# Side-chain recognition in a minibinder for SBDS

The target is the ribosome assembly factor SBDS.

Target sequence: MRIEADRFIDTLLHHPTGGTMVSLDNSVLARIEKGGKRYEALVDPDKIEDWKLDPSKFDLDDVMAMDEIFHDARGGERPTEEILMKTFETLDVGKILLIILQKGTIQLTTAQRKARVETMRQQIIHHIQTQAVDPRSKSPHPRTRIELALTESKYTVDPFKRLEEQVKDAITKLKPLIPLSFESVRLAFRIPGSSYGSVSNLLRSYQQKEGWLENGDWACVIEIPAGMKGDIIGQVLRRASEAEVKEL

Starting minibinder sequence: SEIEKMLAKIFSKMSKEERAELVKELAEIMISYLNIYGSLKKIKAVLRKALYNGDGDEEILEAQLALVKKLKKATSRAFFDTQDIVKIIFAQ

This is the structural model for those sequences.
């Protein structure tokens, strides 16, 4: 009876609802023991990290799967508002969540942890491929070579550590196994003025300097990771086939 | 609670087929609350963005944001209150 009810409700809560709803599959438990009782919230751990980077951009309750606090989230047992007010001195779920995050812990199931680790692992591999080149060929390593080397290195992926920090740590472990070079290249472009609008937004993120020539051409210097050179040149030439490029 | 006991008495007198039809209706209600909750999240995000960018009257935006937050909380509570009714039905 109770097990059947719990399965039905769990199935319903994980029902796909049009791509803009709460995804309970991506949720984890944030838990605290307070006043002799357990309190839990369902949260998106990625949004917690985003909130930590810039708290002024959104409320902490935006990271909750639902605006609800539980004694037991899986069983659906909820405290009364009287108990919440006595325990946390507020009914604001964002303030309660802040207390849970400051003094409590985040709980992952084995399946949730495994999925999160694999996602992070794939992001690390992709990042290394775009940031580094084989110093002999000056081209990126194939994804599979990086993946095999990462496995051989036995690097332990931390599902909550920042991607950029993990990439740096993983590179340290990979260097004995495959040659890696983190070179930047500077590219100078000369773009016809008629094509400026189609190209300028593409290059703006990497732009070091720019100027207009007397003939109406736009000149720009960018600095990018060496692994991006072929992709950026290809994108510019597709938008402006008469563009000239020179590696500096 | 006394309400839960009263509901259990009512549900225990219903046939298995009657309870199954009621659970179906409650499931549709729960899906509707999830849709409302999602819409309220989108509205909140729009109001937060306007407030952050200084677009419009700050006092009015703050009042609208407070109302949307209240509606979000009430919708979440209604969803789980409906779920509690389903649990009582299955306990019969």
């Amino acid at each position: 009876m109770r097990i059947e009810a719990d399965r039905f409700i769990d199935t319903l809560l994980h029902h796909p609802t049009g791509g803009t709803m709460v995804s309970l599959d991506n949720s984890v438990l944030a838990r605290i023991e307070k006043g002799g009782k357990r309190y839990e919230a369902l949260v998106d751990p990625d949004k917690i990290e985003d909130w930590k980077l810039d708290p002024s951009k959104f409320d902490l309750d935006d990271v909750m799967a639902m605006d609800e606090i539980f004694h037991d989230a899986r069983g659906g047992e909820r405290p009364t508002e009287e108990i919440l007010m006595k325990t946390f001195e507020t009914l604001d779920v964002g303030k309660i969540l802040l207390i849970i995050l400051q003094k409590g812990t985040i709980q992952l199931t084995t399946a949730q942890r495994k999925a999160r680790v694999e996602t992070m692992r794939q992001q690390i591999i992709h990042h290394i491929q775009t940031q580094a080149v084989d110093p002999r060929s000056k081209s990126p390593h194939p994804r599979t070579r990086i993946e095999l080397a990462l496995t051989e290195s036995k690097y332990t992926v931390d599902p909550f550590k920042r991607l950029e920090e993990q990439v740096k740590d993983a590179i340290t472990k990979l260097k004995p196994l495959i040659p890696l070079s983190f070179e930047s290249v500077r590219l100078a472009f000369r773009i016809p003025g008629s094509s400026y609008g189609s190209v300028s937004n593409l290059l703006r993120s990497y732009q070091q300097k720019e100027g207009w020539l007397e003939n109406g051409d736009w000149a720009c210097v960018i600095e990018i990771p060496a692994g991006m050179k072929g992709d950026i040149i290809g994108q510019v030439l597709r938008r402006a086939s008469e563009a000239e490029v020179k590696e500096l | 609670s006394e309400i839960e006991k009263m509901l259990a008495k009512i549900f225990s007198k219903m046939s298995k087929e009657e309870r199954a039809e009621l659970v179906k209706e409650l499931a549709e209600i729960m899906i509707s609350y999830l849709n409302i909750y999602g819409s309220l999240k989108k509205i909140k995000a729009v109001l937060r963005k306007a407030l952050y960018n200084g677009d419009g009257d700050e006092e009015i935006l703050e009042a609208q944001l407070a109302l949307v937050k209240k509606l979000k909380k009430a919708t979440s509570r209604a969803f789980f209150d409906t779920q509690d009714i389903v649990k009582i039905i299955f306990a019969q």

All structures and outcomes described here are computed predictions, not laboratory measurements.

## Step 1: F80Y

With F80Y, recognition of the target is predicted to improve over the starting design. Phe80, on helix 3 of the binder, rests against the target's Met66, Glu68, Phe70 and Arg78, and tyrosine keeps the same partners.

A ring with a hydroxyl group plausibly suits a site where nonpolar and charged side chains meet. No new hydrogen bond appears, however, so the contacts alone do not explain the gain. F80Y is carried forward, and this variant becomes the running best.

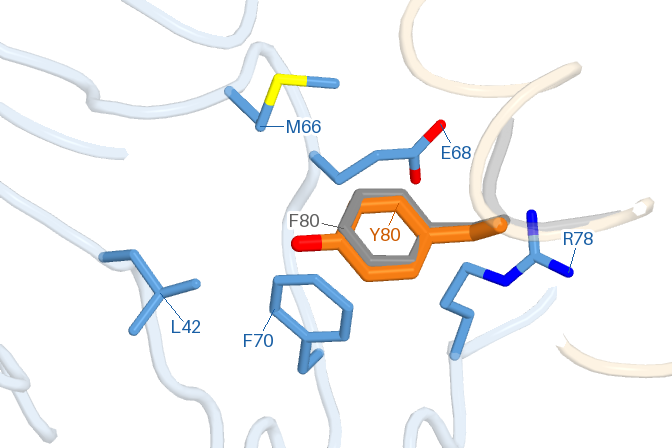
F80Y, with the old side chain in gray, the new one in orange, and target residues Leu42, Met66, Glu68, Phe70 and Arg78 in blue. Dashes in these pictures mark polar contacts in a single prediction; a bond that most other predictions lack is treated as absent in the text.

## Step 2: Y80L

For Y80L, the prediction is reduced binding. Leucine reaches the same target residues as tyrosine: Met66, Glu68, Phe70 and Arg78. Elsewhere, binder Leu34 loses touch with target Met66, while binder Asn35 gains a hydrogen bond to target Thr20.

Keeping the same neighbours need not mean fitting them equally well, and leucine probably covers this patch less fully than a broad, flat ring. The running best keeps Tyr80.

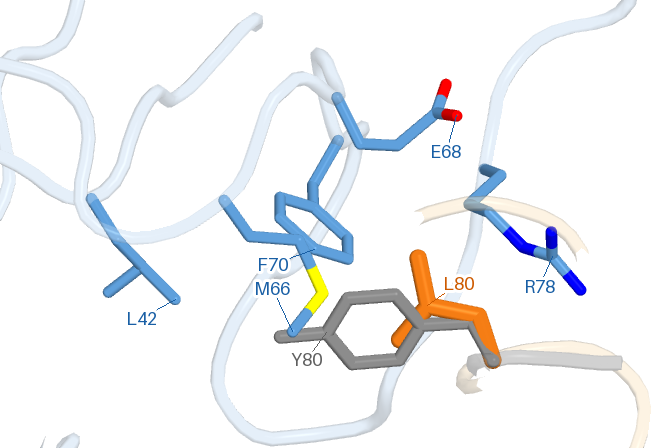
Y80L among target residues Leu42, Met66, Glu68, Phe70 and Arg78.

## Step 3: S76Y

S76Y severely undermines the modelled interaction. In the running best, Ser76 on helix 3 lies against the target's Met66 and Asp67 and forms a hydrogen bond with the Asp67 backbone.

The variant cannot be placed reliably on the target, so its contacts are unknown. A likely explanation is that the helix runs too close to this target loop to leave room for a ring. Ser76 stays.

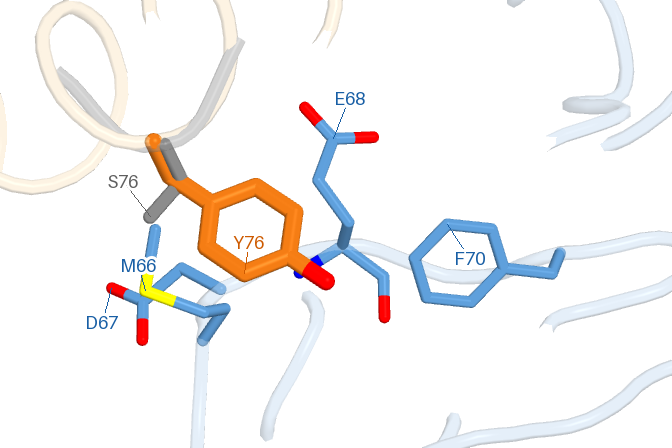
S76Y, with the variant laid onto the earlier design's pose, beside target residues Met66, Asp67, Glu68 and Phe70.

## Step 4: Y37N

The Y37N variant is expected to bind the target less well than the running best. Tyr37, on binder helix 2, spans the target's Ala65, Met66 and Asp67 and donates a hydrogen bond to Asp67. Asparagine still meets Met66 and bonds to the Ala65 backbone, but it gives up Asp67.

Binder Lys72 also loses its packing against target Asp67 and its salt bridge to target Asp61. Binder Lys41 leaves the like charge of target Lys47 and bonds to the backbone of target Met64. These new hydrogen bonds apparently do not make up for the lost contacts, and Tyr37 is retained.

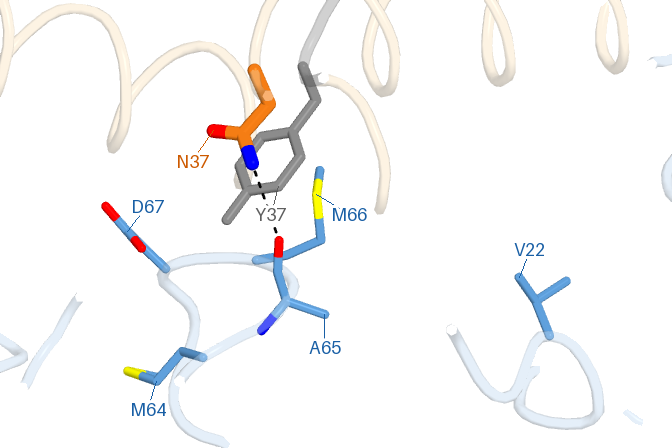
Y37N with target residues Val22, Met64, Ala65, Met66 and Asp67.

## Step 5: K44Y

Variant K44Y is modelled as a weaker binder than the running best. Lys44, on binder helix 2, forms salt bridges with an acidic cluster on the target: Asp59, Asp61 and Asp62. Tyrosine only grazes Asp61, and the binder shifts on the target.

In the new position, binder Lys41 engages target Asp61 and the Met64 backbone. Packing is lost between binder Leu34 and target Met66, and between binder Tyr37 and target Ala65 and Asp67. The cost could come from the missing charge, the bulk of the ring, or both. The mutation is not kept.

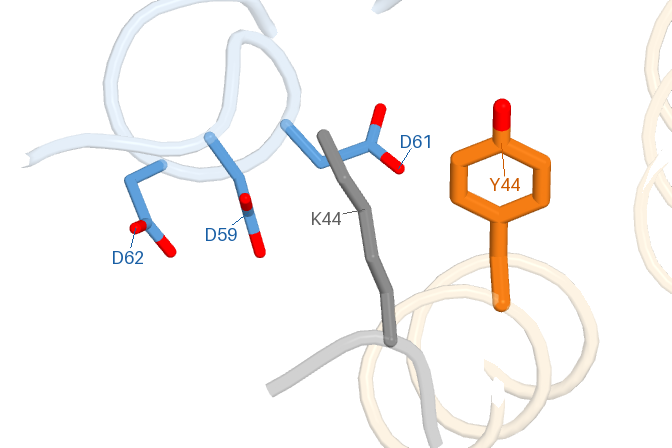
K44Y beside target residues Asp59, Asp61 and Asp62.

## Step 6: K44A+R77T

K44A+R77T is probably indistinguishable from the running best in predicted binding. Binder Ala44 gives up the salt bridges to the acidic cluster, while binder Lys41 gains a hydrogen bond to the backbone of target Met64. On helix 3, binder Arg77 pairs with the target's Glu68 and Glu81 but also sits near its positively charged Arg78. Threonine replaces that arrangement with hydrogen bonds to Glu68.

The Lys44 salt bridges are thus dispensable in this combination, which hints that bulk contributes to the cost of K44Y. The paired mutations may each be neutral, or they may offset one another. Neither is carried forward.

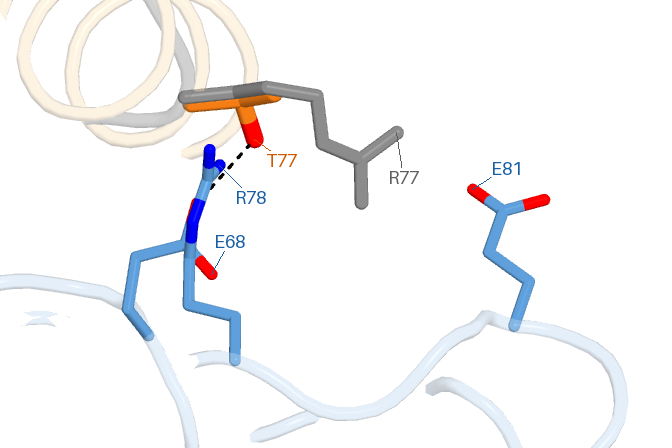
R77T with target residues Glu68, Arg78 and Glu81.

## Step 7: S76N

Should S76N be made, recognition of the target is predicted to deteriorate sharply. Binder Ser76 fits against target Met66 and Asp67 and bonds to the Asp67 backbone, whereas the asparagine variant yields no trustworthy arrangement of the complex.

Asparagine is polar and much smaller than tyrosine, yet it too fares very poorly. The inference is that hydrogen-bonding ability is not enough here, and that the site depends on serine's small size and geometry. Ser76 remains.

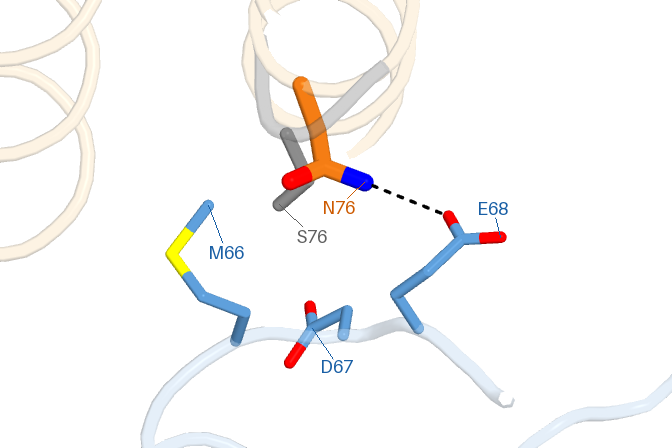
S76N beside target residues Met66, Asp67 and Glu68.

## Step 8: Y80V

The prediction for Y80V is greatly reduced binding. Valine still meets the target's Met66, Phe70 and Arg78 but no longer reaches Glu68. The losses extend to binder helix 2, where Leu34 parts from target Met66 and Tyr37 from target Ala65 and Met66, although Ile31 gains a contact with target His15.

Relative to tyrosine, leucine is costly and the shorter valine more so. This suggests that a large ring at position 80 both fills its own site and helps seat the neighbouring helix. Tyr80 is kept.

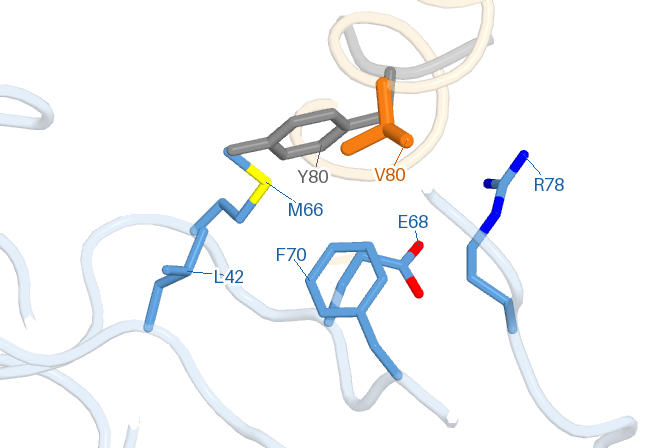
Y80V among target residues Leu42, Met66, Glu68, Phe70 and Arg78.

## Step 9: K73R

K73R reinforces the modelled interaction. Lys73, on binder helix 3, makes only glancing contact with the target's Asp67, Glu68 and Leu91. Arginine settles against Asp67 and Val93, forms a hydrogen bond with the Asp67 backbone and makes a salt bridge with Glu68.

Since the charge is unchanged, the gain probably comes from arginine's longer reach and its flat guanidinium group, which can serve several acceptors at once. K73R joins F80Y in the running best.

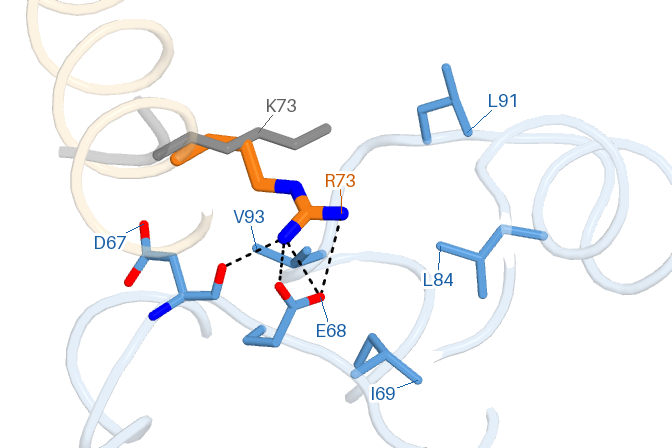
K73R with target residues Asp67, Glu68, Ile69, Leu84, Leu91 and Val93.

## Step 10: Y37R

The Y37R variant is expected to bind less well than the running best. Arginine forms a salt bridge with target Asp67, bonds to the backbone of target Met64 and Ala65, and keeps the contact with Met66. It lacks tyrosine's packing against Ala65 and Asp67. Further contacts appear between binder Leu34, Arg73 and Ser76 and target Met21, Glu81 and Asp67, respectively.

These gains do not explain a decline. Taken with Y37N, the result suggests that a ring lying along this loop is worth more than extra polar bonds, whose partners must first shed water. Tyr37 stays.

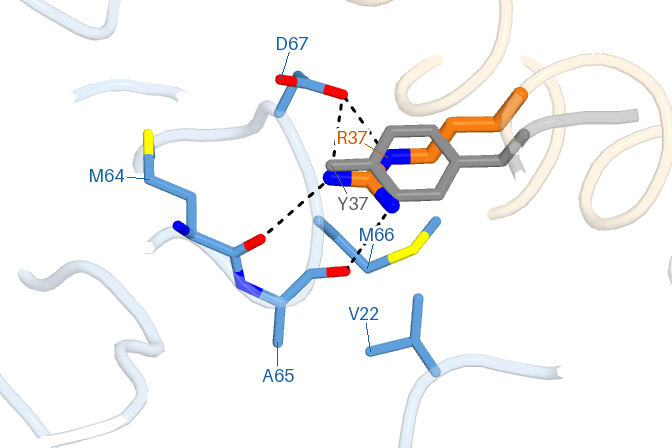
Y37R with target residues Val22, Met64, Ala65, Met66 and Asp67.

## Step 11: I31F

Variant I31F is modelled as a binder roughly equivalent to the running best. In this comparison Ile31, on binder helix 2, touches the target's Ala5 and Phe8. Phenylalanine lies against target Thr17 instead, and binder Tyr52 picks up a contact with target Ser56.

The larger side chain seems to trade one patch of surface for another without net benefit. The running best keeps Ile31.

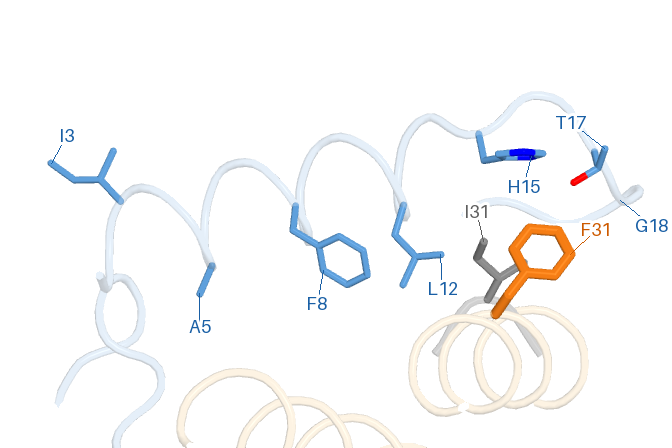
I31F with nearby target residues, including Ala5, Phe8, Leu12, His15 and Thr17.

## Step 12: L65I+Q83F

L65I+Q83F is predicted to bind more tightly than the running best. Both positions lie on binder helix 3. Leu65 has no consistent contact with the target, and isoleucine only brushes target Asp59. Gln83 bonds to the backbone of target Gly19, whereas phenylalanine nestles against Ala5, Phe8 and Ile9 on a target helix.

Elsewhere, binder Leu34 gains contact with target Leu13, binder Tyr37 bonds to the target's Ala65 backbone, and binder Lys69 meets target Asp61. Binder Ser76 loses contact with target Met66. Covering a nonpolar helix face with a ring is a plausible source of the gain, but neither mutation is tested alone. Both are carried forward.

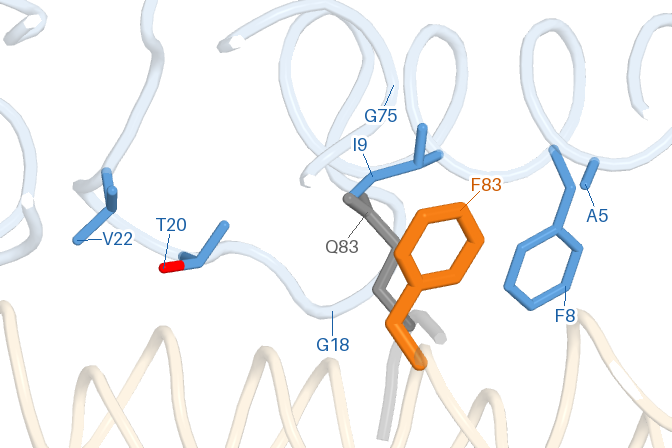
Q83F with nearby target residues, including Ala5, Phe8, Ile9, Thr20 and Val22.

## Step 13: K72H

With K72H, recognition of the target is predicted to deteriorate. Lys72, on binder helix 3, forms salt bridges with the target's Asp61, Asp62 and Asp67, while histidine makes only marginal contact with Asp67. Nearby, binder Lys44 loses its salt bridge to target Asp59, and binder Lys69 and Arg73 lose their packing against target Asp61 and Asp67, respectively.

Histidine is shorter and mostly uncharged at neutral pH, so it probably lacks both the reach and the charge to span these aspartates. Lys72 is retained.

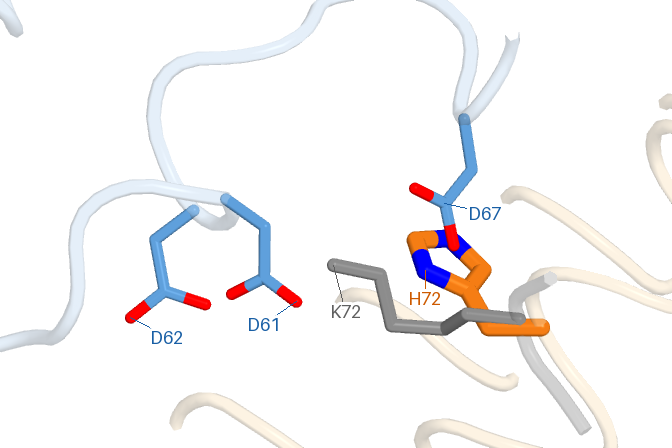
K72H beside target residues Asp61, Asp62 and Asp67.

## Step 14: S39E+F79V

For S39E+F79V, the prediction is essentially unchanged binding. Position 39, on binder helix 2, lies at the fringe of the interface, where serine skims target Met21 and glutamate skims target Thr20. On helix 3, binder Phe79 contacts the target's Ile9, Leu13 and Met66, of which valine keeps only Met66.

Binder Tyr37 also loses its bond to the target's Ala65 backbone, and binder Tyr80 its contact with target Glu68. The contacts do not show why these losses are tolerated, and compensation between the mutations cannot be excluded. Neither is kept.

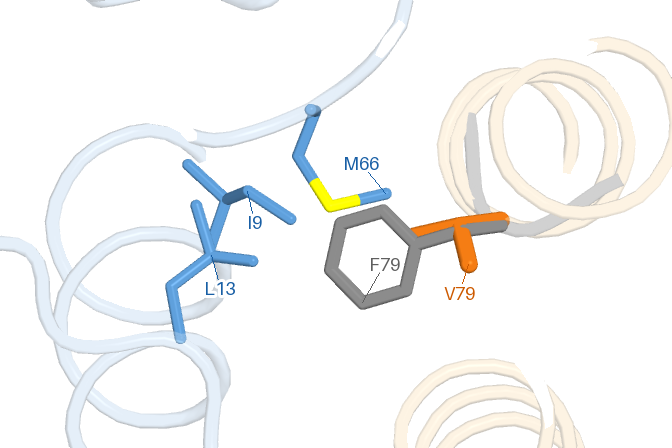
F79V with target residues Ile9, Leu13 and Met66.

## Step 15: Y37R+K69M

Y37R+K69M severely undermines the modelled interaction. Binder Arg37 again exchanges ring packing for a salt bridge to target Asp67 and bonds to the Met64 and Ala65 backbone. On helix 3, binder Lys69 lies against target Asp61, whereas methionine scarcely reaches Asp59 or Asp61.

Binder Leu34, Arg48 and Tyr80 lose contacts with target Leu13, Lys57 and Glu68, respectively, although binder Ser76 gains a hydrogen bond to target Asp67. The decline exceeds that of Y37R alone, so removing a positive charge beside the aspartates may add to the cost. The running best has changed since that step, however, and K69M is not isolated. The pair is not carried forward.

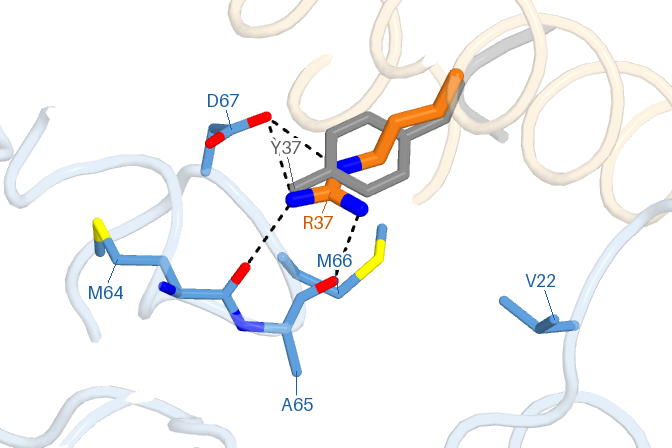
Y37R beside target residues Val22, Met64, Ala65, Met66 and Asp67.

## Step 16: I31L

The I31L variant is expected to bind the target about as well as the running best. Here isoleucine and leucine at binder position 31 both lean on target Leu12. Together with I31F, this suggests a site that accepts nonpolar side chains of various shapes. Ile31 stays.

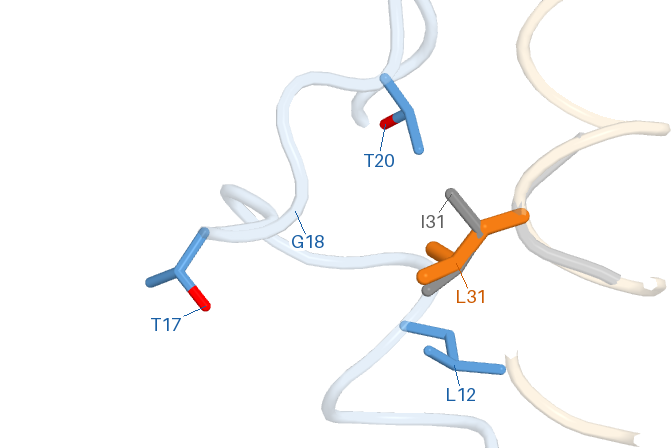
I31L with target residues Leu12, Thr17, Gly18 and Thr20.

## The overall best: L65I+K73R+F80Y+Q83F

The best design in the series carries L65I+K73R+F80Y+Q83F. Its predicted binding is far better than that of the starting design, and its interface is modelled with confidence.

Final sequence: SEIEKMLAKIFSKMSKEERAELVKELAEIMISYLNIYGSLKKIKAVLRKALYNGDGDEEILEAQIALVKKLKRATSRAFYDTFDIVKIIFAQ

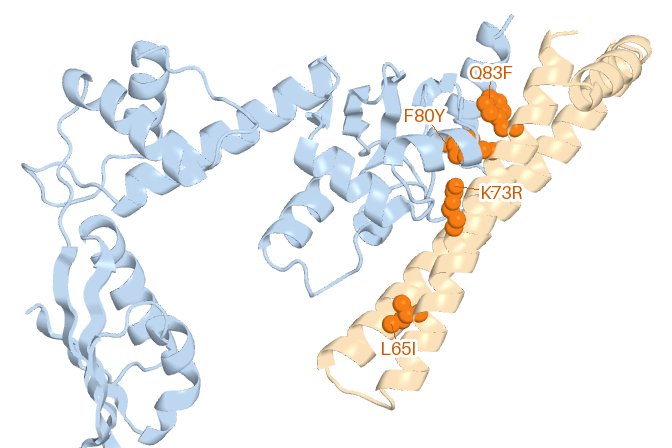
The whole final complex, with the target in pale blue, the binder in pale orange and the side chains that differ from the start as orange spheres.

## What SBDS wants from a binder

The predictions favor a close fit around the target loop from Ala65 to Phe70. Tyrosine is preferred at binder position 37 over asparagine or arginine, and at position 80 over phenylalanine, leucine and especially valine. Position 76 favors a small serine that bonds to the loop's backbone, and position 73 favors arginine over lysine.

Opposite the target's Asp59, Asp61, Asp62 and Asp67, the favored design presents long, positively charged side chains. The evidence is clearest for binder Lys72. Binder Lys44 can give way to alanine when R77T accompanies the change, while the contributions of binder Arg48 and Lys69 are not tested separately.

The nonpolar helix face formed by target Ala5, Phe8, Ile9, Leu12 and Leu13 is met by hydrophobic binder residues, including Phe83, which is favored in combination with Ile65. This region appears more forgiving, since binder position 31 accepts isoleucine, leucine or phenylalanine, and Val79 is tolerated alongside Glu39.

The predictions argue against enlarging binder Ser76, removing the rings at positions 37 and 80, placing tyrosine at 44, or replacing Lys72 with histidine. At position 37 in particular, they favor aromatic packing even over an added salt bridge and backbone hydrogen bonds.